# Fitting a Minibinder to a TerB Family Protein

How does a binder cover oily side chains without stranding the charged and polar groups between them? That is the problem posed by this site on a TerB family tellurite resistance protein from unclassified Ignavibacteria. Burying hydrocarbon is generally favorable, but a polar group taken out of water needs a new partner.

Target sequence: MFTILDKSNYLKGLLIVAKMNNKIEDGEKDIISSASSRFGFSQDFINETIQNILANDFVPNTPIQFSKPAVAQEFIGECLKLVISKENPAPRELLWLSEVAKINKLENEWFLKEKRSLQKKK

Starting minibinder, 93 residues: SEYEDALDSVDDSDYDDETKLDLKNIIRVFAIFGKLGPKVLRLIMKELSKEKNKKEIKKIFKKVKDKKIQKQLFKLFPKSPEGKKLYAWIKKN

Here is the predicted structure of the unmutated complex.
């Protein structure tokens, strides 16, 4: 079960990854909305957050630590979908996600396997 | 910044790793959503104020005995009406 702090940080993390190229594409907005709505966040909240994070200069670079590694696994999977959906993904997105895996006590071997699995579906 | 000072104080504290993680995650939620404008802030504070969620937040705050960290958390609470109400409820209970 995700805590409310896990849900909030999950949305924050998706937005961090999505805006690393200084814009969020429509496909990325759909992925963020789909992943966040299952937590019970209203579409108004999700849309307002997307709009306002684009308008702000703040770009957090601190890796996110979740309450459990299983939560982080799910988050990284959704973020990899965002990265793969981009036409020209930035290398620092993958670097940041590997740092999130590390801080959440996930093996690098797991991260590389997850990345390869999602790349095959593209 | 006040957020960075609070994170440093938590890291320097004697709390266990689970408590430190909880405190840092609250601080981080306030840091990002507190800066995204009044509507975003109202919506996240409304979500945090739901019965199950506010009990989760209260449990974390009840672990904090250190006056310095208590003061820093108070300063970081969003000043919106929803944030003030949640903080007052946590202090009262």
């Amino acid at each position: 079960m995700f805590t409310i702090l896990d849900k909030s940080n999950y949305l924050k993390g998706l937005l961090i990854v999505a805006k690393m190229n200084n814009k969020i594409e429509d496909g990325e907005k759909d992925i963020i909305s789909s992943a966040s709505s299952r937590f019970g966040f209203s579409q108004d909240f999700i849309n307002e957050t997307i709009q306002n994070i684009l308008a702000n200069d703040f770009v957090p670079n601190t890796p996110i630590q979740f309450s459990k590694p299983a939560v982080a696994q799910e988050f990284i999977g959704e973020c990899l979908k965002l990265v793969i959906s981009k036409e020209n993904p930035a290398p620092r997105e993958l670097l940041w996600l590997s740092e999130v895996a590390k801080i959440n006590k996930l093996e690098n071997e797991w991260f590389l396997k997850e990345k390869r699995s999602l790349q095959k579906k593209k | 910044s006040e957020y960075e000072d609070a994170l440093d104080s938590v890291d320097d504290s004697d709390y266990d790793d689970e408590t430190k993680l909880d405190l840092k995650n609250i601080i981080r939620v306030f840091a990002i959503f507190g800066k995204l404008g009044p509507k975003v802030l109202r919506l996240i504070m409304k979500e945090l104020s739901k019965e199950k969620n506010k009990k989760e937040i209260k449990k974390i705050f009840k672990k904090v005995k250190d006056k310095k960290i208590q003061k820093q958390l108070f300063k970081l609470f969003p000043k919106s009406p929803e944030g003030k109400k949640l903080y007052a409820w946590i202090k009262k209970n």

All structures and binding effects here are computed estimates that only experiments could confirm. Each variant is compared with its parent, the best design up to that point.

## The central helices and the edges of the site

Swapping binder Val40 to Thr is predicted to impair binding severely. In the parent, this helix 3 valine rests against target Glu48 and Asn52, whereas the variant has no reliable bound structure. Threonine is nearly the same shape, so the likely cost is a hydroxyl placed where a methyl group was sheltered.

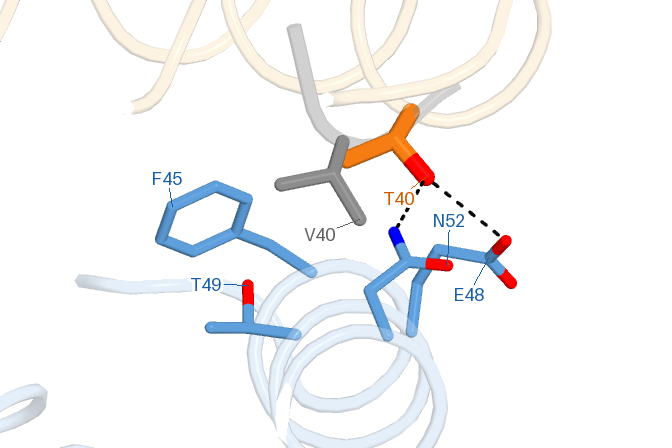
Binder Val40 to Thr beside target Phe45, Glu48, Thr49 and Asn52, with the old side chain gray, the new one orange and target residues blue. Each close-up shows one of several predicted models, with close polar atoms joined by dashes; the text follows the consensus of the predictions, so the two can differ.

As far as predicted binding goes, binder Asn53 to Val is detrimental. The asparagine, on helix 4, lies against target Ile4. A hydrophobic replacement might seem a natural match, but the variant cannot be placed confidently on the target. An oily neighbor does not always call for an oily partner.

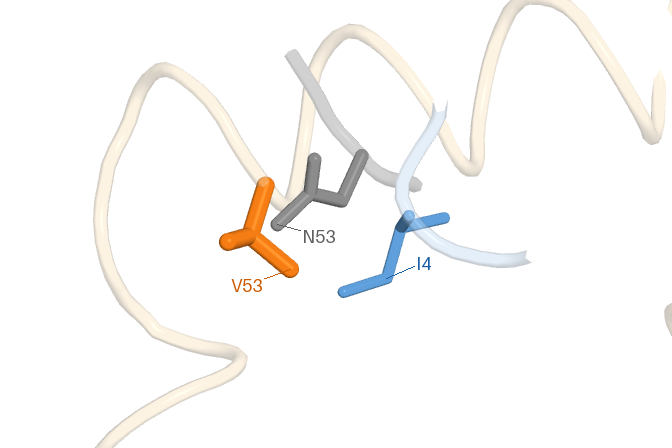
Binder Asn53 to Val beside target Ile4.

With Phe33 to Leu, the binder is expected to fall far short of the parent. The ring reaches from helix 2 to target Ser8, Leu11 and Phe45, and without it no convincing complex emerges. Leucine is still hydrophobic, but probably lacks the reach and flat face to span these residues.

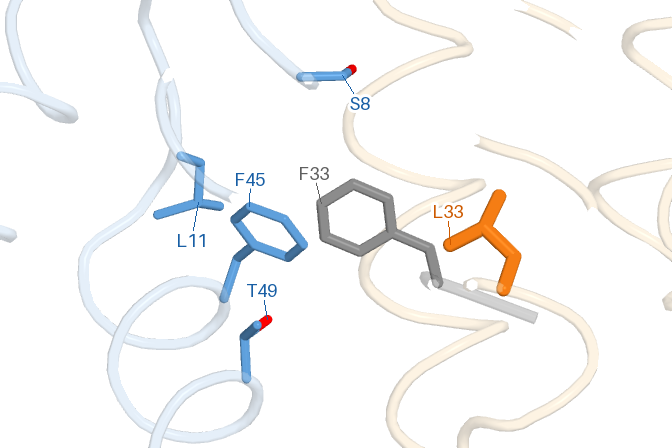
Binder Phe33 to Leu among target Ser8, Leu11, Phe45 and Thr49.

For binder Leu43 to Lys, the computed verdict is a large loss. Leucine on helix 3 covers part of target Phe45, while the variant's binding geometry is uncertain. A flexible, charged chain is plausibly a poor cover for that ring.

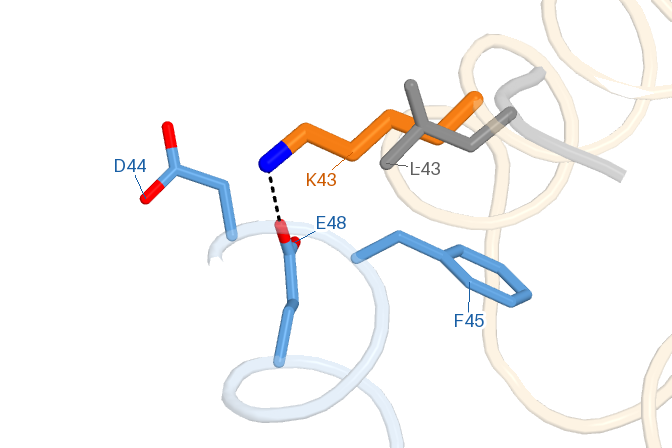
Binder Leu43 to Lys near target Asp44, Phe45 and Glu48.

The expected effect of binder Asn53 to Ser on affinity is detrimental. No dependable structure shows what becomes of the contact with target Ile4. Since both serine and valine fall short, asparagine's particular combination of length and polarity may matter.

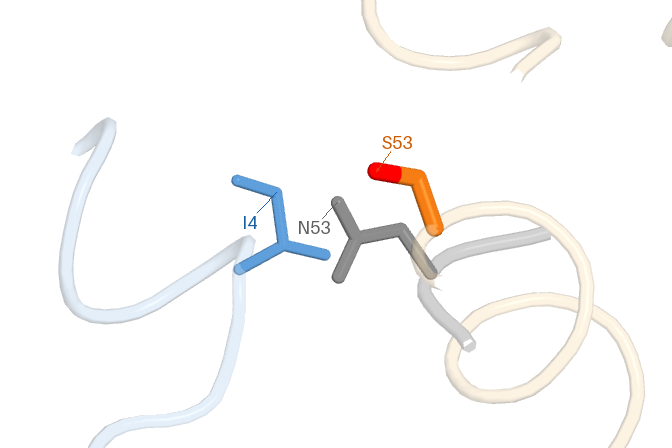
Binder Asn53 to Ser near target Ile4, with the variant overlaid on the parent's pose.

Binder Ile32 to Val probably makes little difference to modelled binding. On helix 2, isoleucine touches target Lys12 and Phe58, while valine touches Lys12 and Pro60. Binder Tyr3, Phe33 and Leu36 also pick up contacts with target Pro60, Thr49 and Asn56, respectively. These bring no clear advantage, and the parent stays.

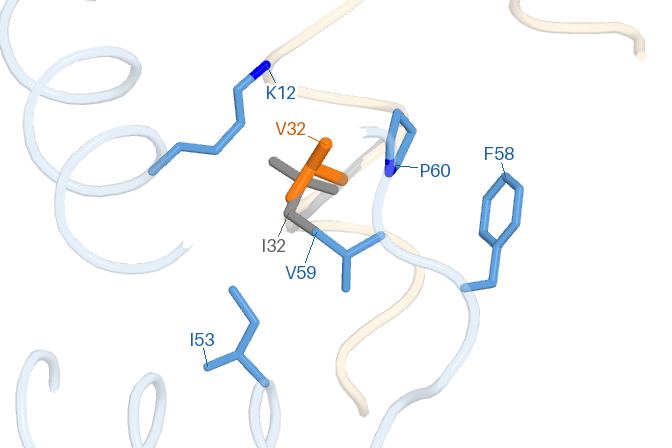
Binder Ile32 to Val among target Lys12, Ile53, Phe58 and Pro60.

For binding to the target, binder Lys52 to Leu is predicted to be highly detrimental. This helix 4 lysine has no persistent partner on the target, yet the variant lacks a well-defined bound position. The contacts do not explain the loss.

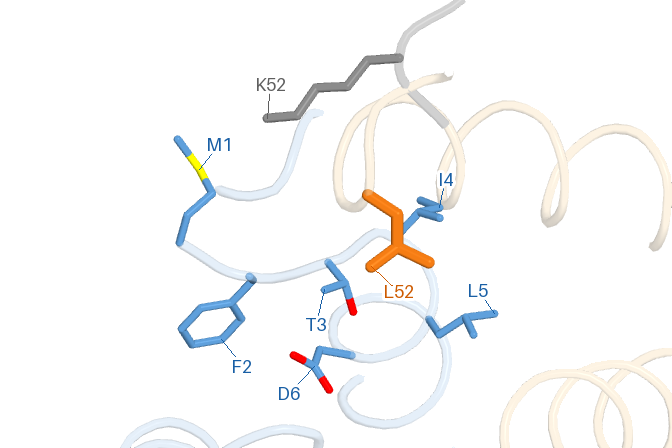
Binder Lys52 to Leu, overlaid on the parent's pose, near target Met1 through Asp6.

A binder carrying Leu21 to Val is expected to trail the parent by a wide margin. Leucine on helix 2 meets Gln65 in a target loop, and the variant's placement is unresolved. Valine is shorter and less at home in a helix, either of which could contribute.

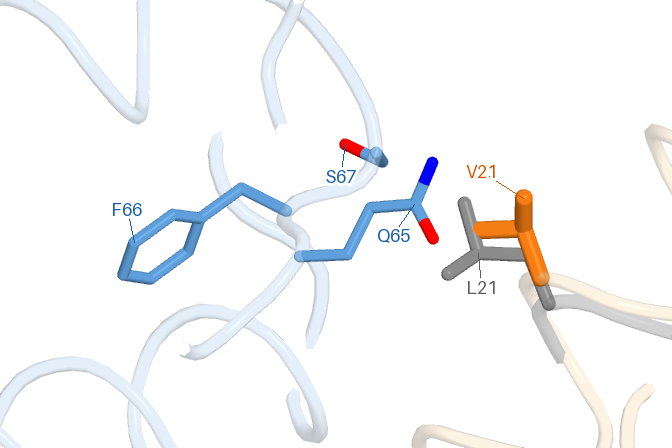
Binder Leu21 to Val beside target Gln65, Phe66 and Ser67.

## Around target Lys12, Ser8 and Phe45

For binder Ile32 to Glu, the computed verdict is a large gain. Isoleucine offers only nonpolar contact to target Lys12 and Phe58. Glutamate lies against Lys12 and Pro60 and forms a salt bridge with the lysine, a likely reason it achieves what valine does not. Elsewhere, binder Lys35 meets target Phe58, and binder Lys50 hydrogen-bonds to the backbone of target Gly40. This variant becomes the parent.

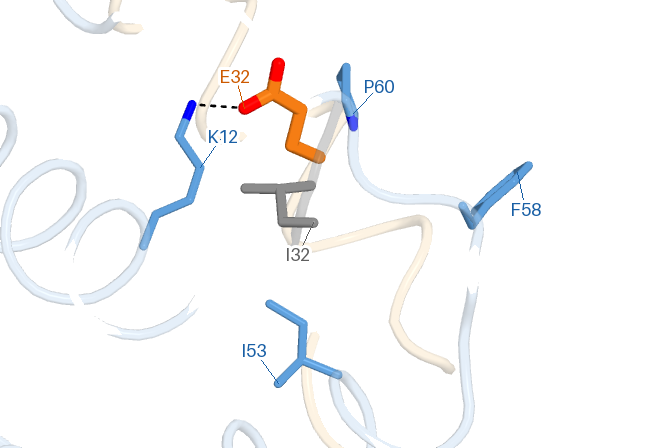
Binder Ile32 to Glu among target Lys12, Ile53, Phe58 and Pro60.

The joint effect of binder Lys35 to Tyr, Val40 to Phe and Leu43 to Tyr on predicted affinity is strongly detrimental. In the parent, Lys35 on helix 2 makes a backbone hydrogen bond to target Asn56 and touches Phe58. Val40 meets target Glu48 and Asn52, while Leu43 meets target Asp44, Phe45 and Glu48. The new rings may crowd this face, but no trustworthy complex shows how, and no single swap can be blamed.

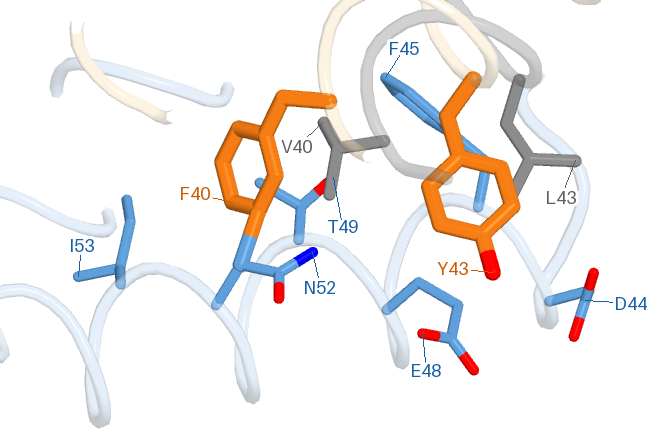
Binder Leu43 to Tyr and Val40 to Phe along target Asp44, Phe45, Glu48, Thr49 and Asn52.

Binder Ile44 to Tyr is predicted to improve binding greatly. Isoleucine on helix 3 touches target Phe45. Tyrosine keeps that contact and extends to target Ser8, with which it forms a hydrogen bond. A ring tipped with a hydroxyl seems well suited to this mixed patch.

The surroundings adjust too. Binder Val29 reaches target Ser8, and binder Leu36 and Val40 reach target Thr49, while binder Asn25, Phe33 and Leu43 lose contact with target Leu5, Ser8 and Asp44, respectively. Tyr44 joins Glu32 in the new parent.

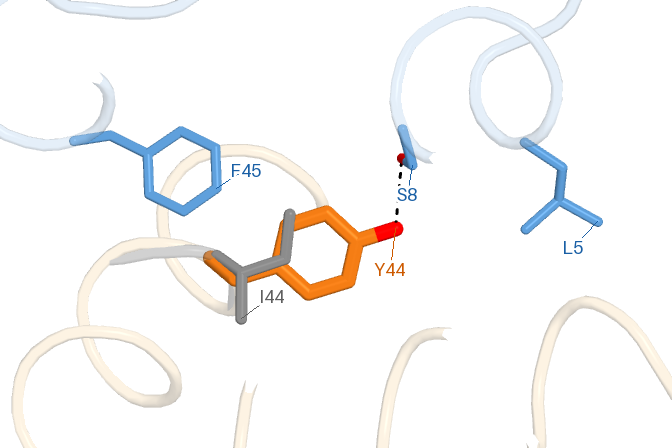
Binder Ile44 to Tyr near target Leu5, Ser8 and Phe45.

As far as computed binding goes, binder Val29 to Leu is about neutral. Valine on helix 2 touches target Ser8, and leucine extends this to Leu5, Asn9 and Lys12. Binder Asp22 also meets target Leu5, but binder Phe33 loses its contact with target Lys12. Broader contact need not mean a better design, and the parent keeps valine.

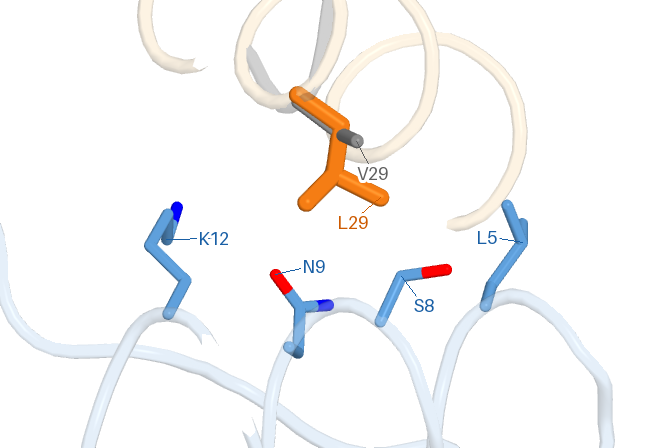
Binder Val29 to Leu facing target Leu5, Ser8, Asn9 and Lys12.

## Binder helices 2 and 4

With Ile26 to Val, Leu36 to Tyr and Asn53 to Leu together, the binder is expected to underperform the parent badly. On helix 2, Ile26 covers target Leu5, and Leu36 sits among target Thr49, Asn52, Ile53 and Asn56. Binder Asn53 still meets target Ile4. The variant yields no credible bound arrangement. Earlier results make binder position 53 a suspect, but lost reach at 26 or added bulk at 36 could also matter.

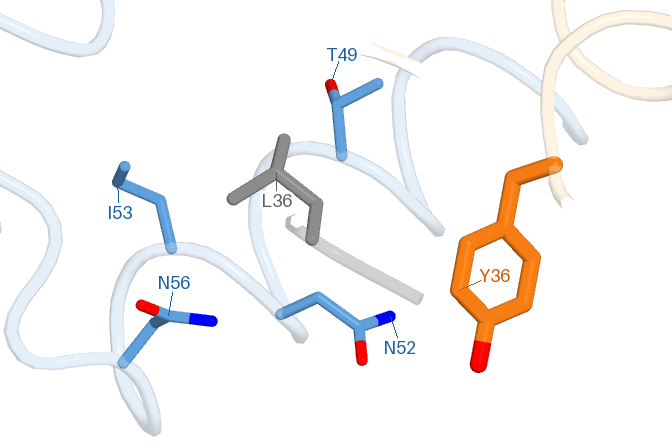
Binder Leu36 to Tyr, overlaid on the parent's pose, among target Thr49, Asn52, Ile53 and Asn56.

For binder Asn53 to Ile alone, the predicted verdict is a large loss. The new side chain touches target Phe41 instead of Ile4. Binder Glu56 gains a salt bridge with target Lys7, but binder Asn25 loses its hydrogen bond to target Asn9, and binder Leu36 parts from target Thr49. Such distant changes suggest that asparagine helps seat the whole binder, consistent with the other swaps here.

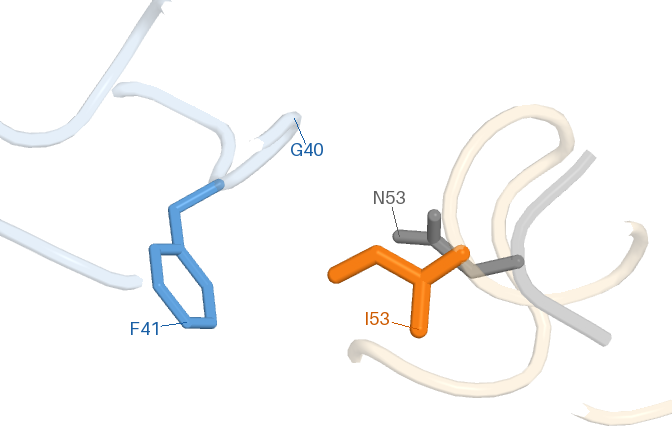
Binder Asn53 to Ile near target Gly40 and Phe41, with the parent overlaid on the variant's pose.

From binder Arg28 to Gln, little effect on affinity is expected. The helix 2 arginine only grazes target Lys12 and Thr62, and glutamine just brushes Lys12. Neither seems to contribute much, and the parent is unchanged.

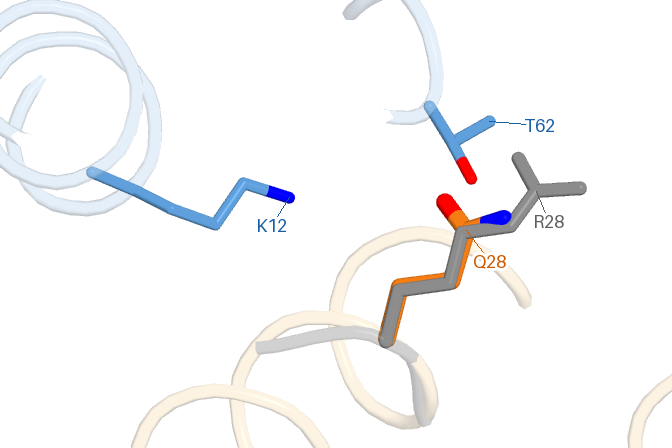
Binder Arg28 to Gln near target Lys12 and Thr62.

Combining binder Val29 to Leu, Ala31 to Glu and Glu32 to Phe is predicted to improve binding. All lie on helix 2. Position 32 gives up its salt bridge with target Lys12 and its contact with Phe58, and instead lays a ring against target Lys12, Leu15, Ile16, Ile53 and Pro60. Leu29 again reaches beyond target Ser8 to Leu5, Asn9 and Lys12, while position 31 has no lasting target contact before or after. Binder Asp22 gains target Leu5, and binder Phe33 trades target Lys12 for Leu11 and Thr49.

Wider hydrophobic burial may outweigh the lost charge pair. However, Leu29 alone is about neutral and the other swaps are not tested separately, so the credit belongs to the set. All three are kept.

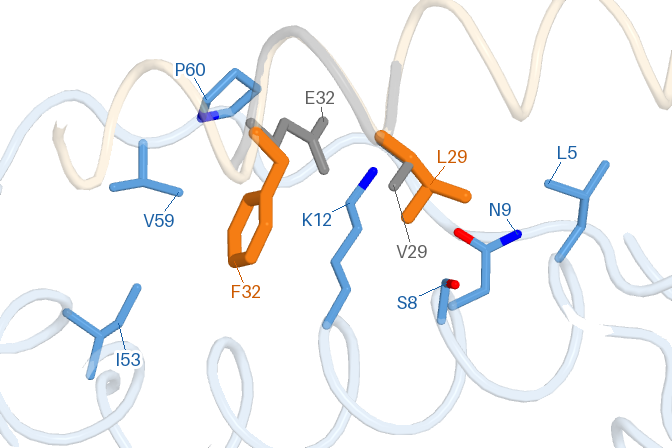
Binder Glu32 to Phe and Val29 to Leu among target Leu5, Ser8, Asn9, Lys12, Ile53 and Pro60.

## The interface as a whole

This last variant is the best of the series, with predicted binding far better than the start. It differs from the starting binder by carrying Leu29, Glu31, Phe32 and Tyr44.

Final sequence: SEYEDALDSVDDSDYDDETKLDLKNIIRLFEFFGKLGPKVLRLYMKELSKEKNKKEIKKIFKKVKDKKIQKQLFKLFPKSPEGKKLYAWIKKN

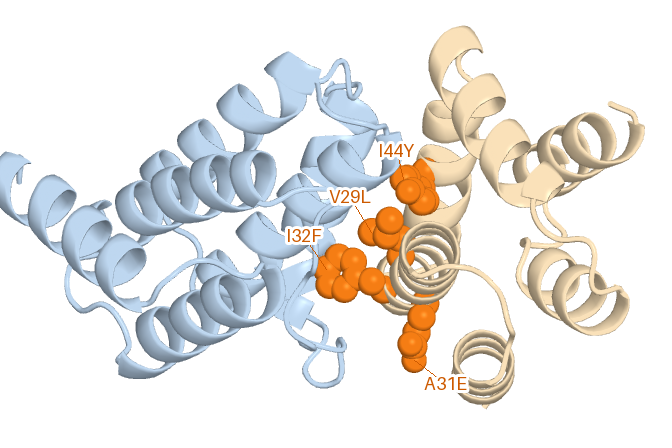
The final complex, with the target pale blue, the binder pale orange and the side chains that differ from the start as orange spheres.

The predictions favor a hydrophobic center with well-placed polar partners. On the binder, that means phenylalanine at 33, valine at 40, leucine at 43, and tyrosine at 44 to serve both target Phe45 and Ser8. Binder position 32 has two favored options: glutamate to pair with target Lys12 or, better still in company with binder Leu29 and Glu31, phenylalanine to cover the oily patch beside that lysine.

Toward the edges, the predictions favor keeping binder Leu21, Lys52 and Asn53, along with the hydrogen bonds of Asn25, while position 28 accepts arginine or glutamine. They disfavor shorter side chains at 21 or 33, added polarity at 40 or 43, and aromatic rings introduced together at 35, 40 and 43.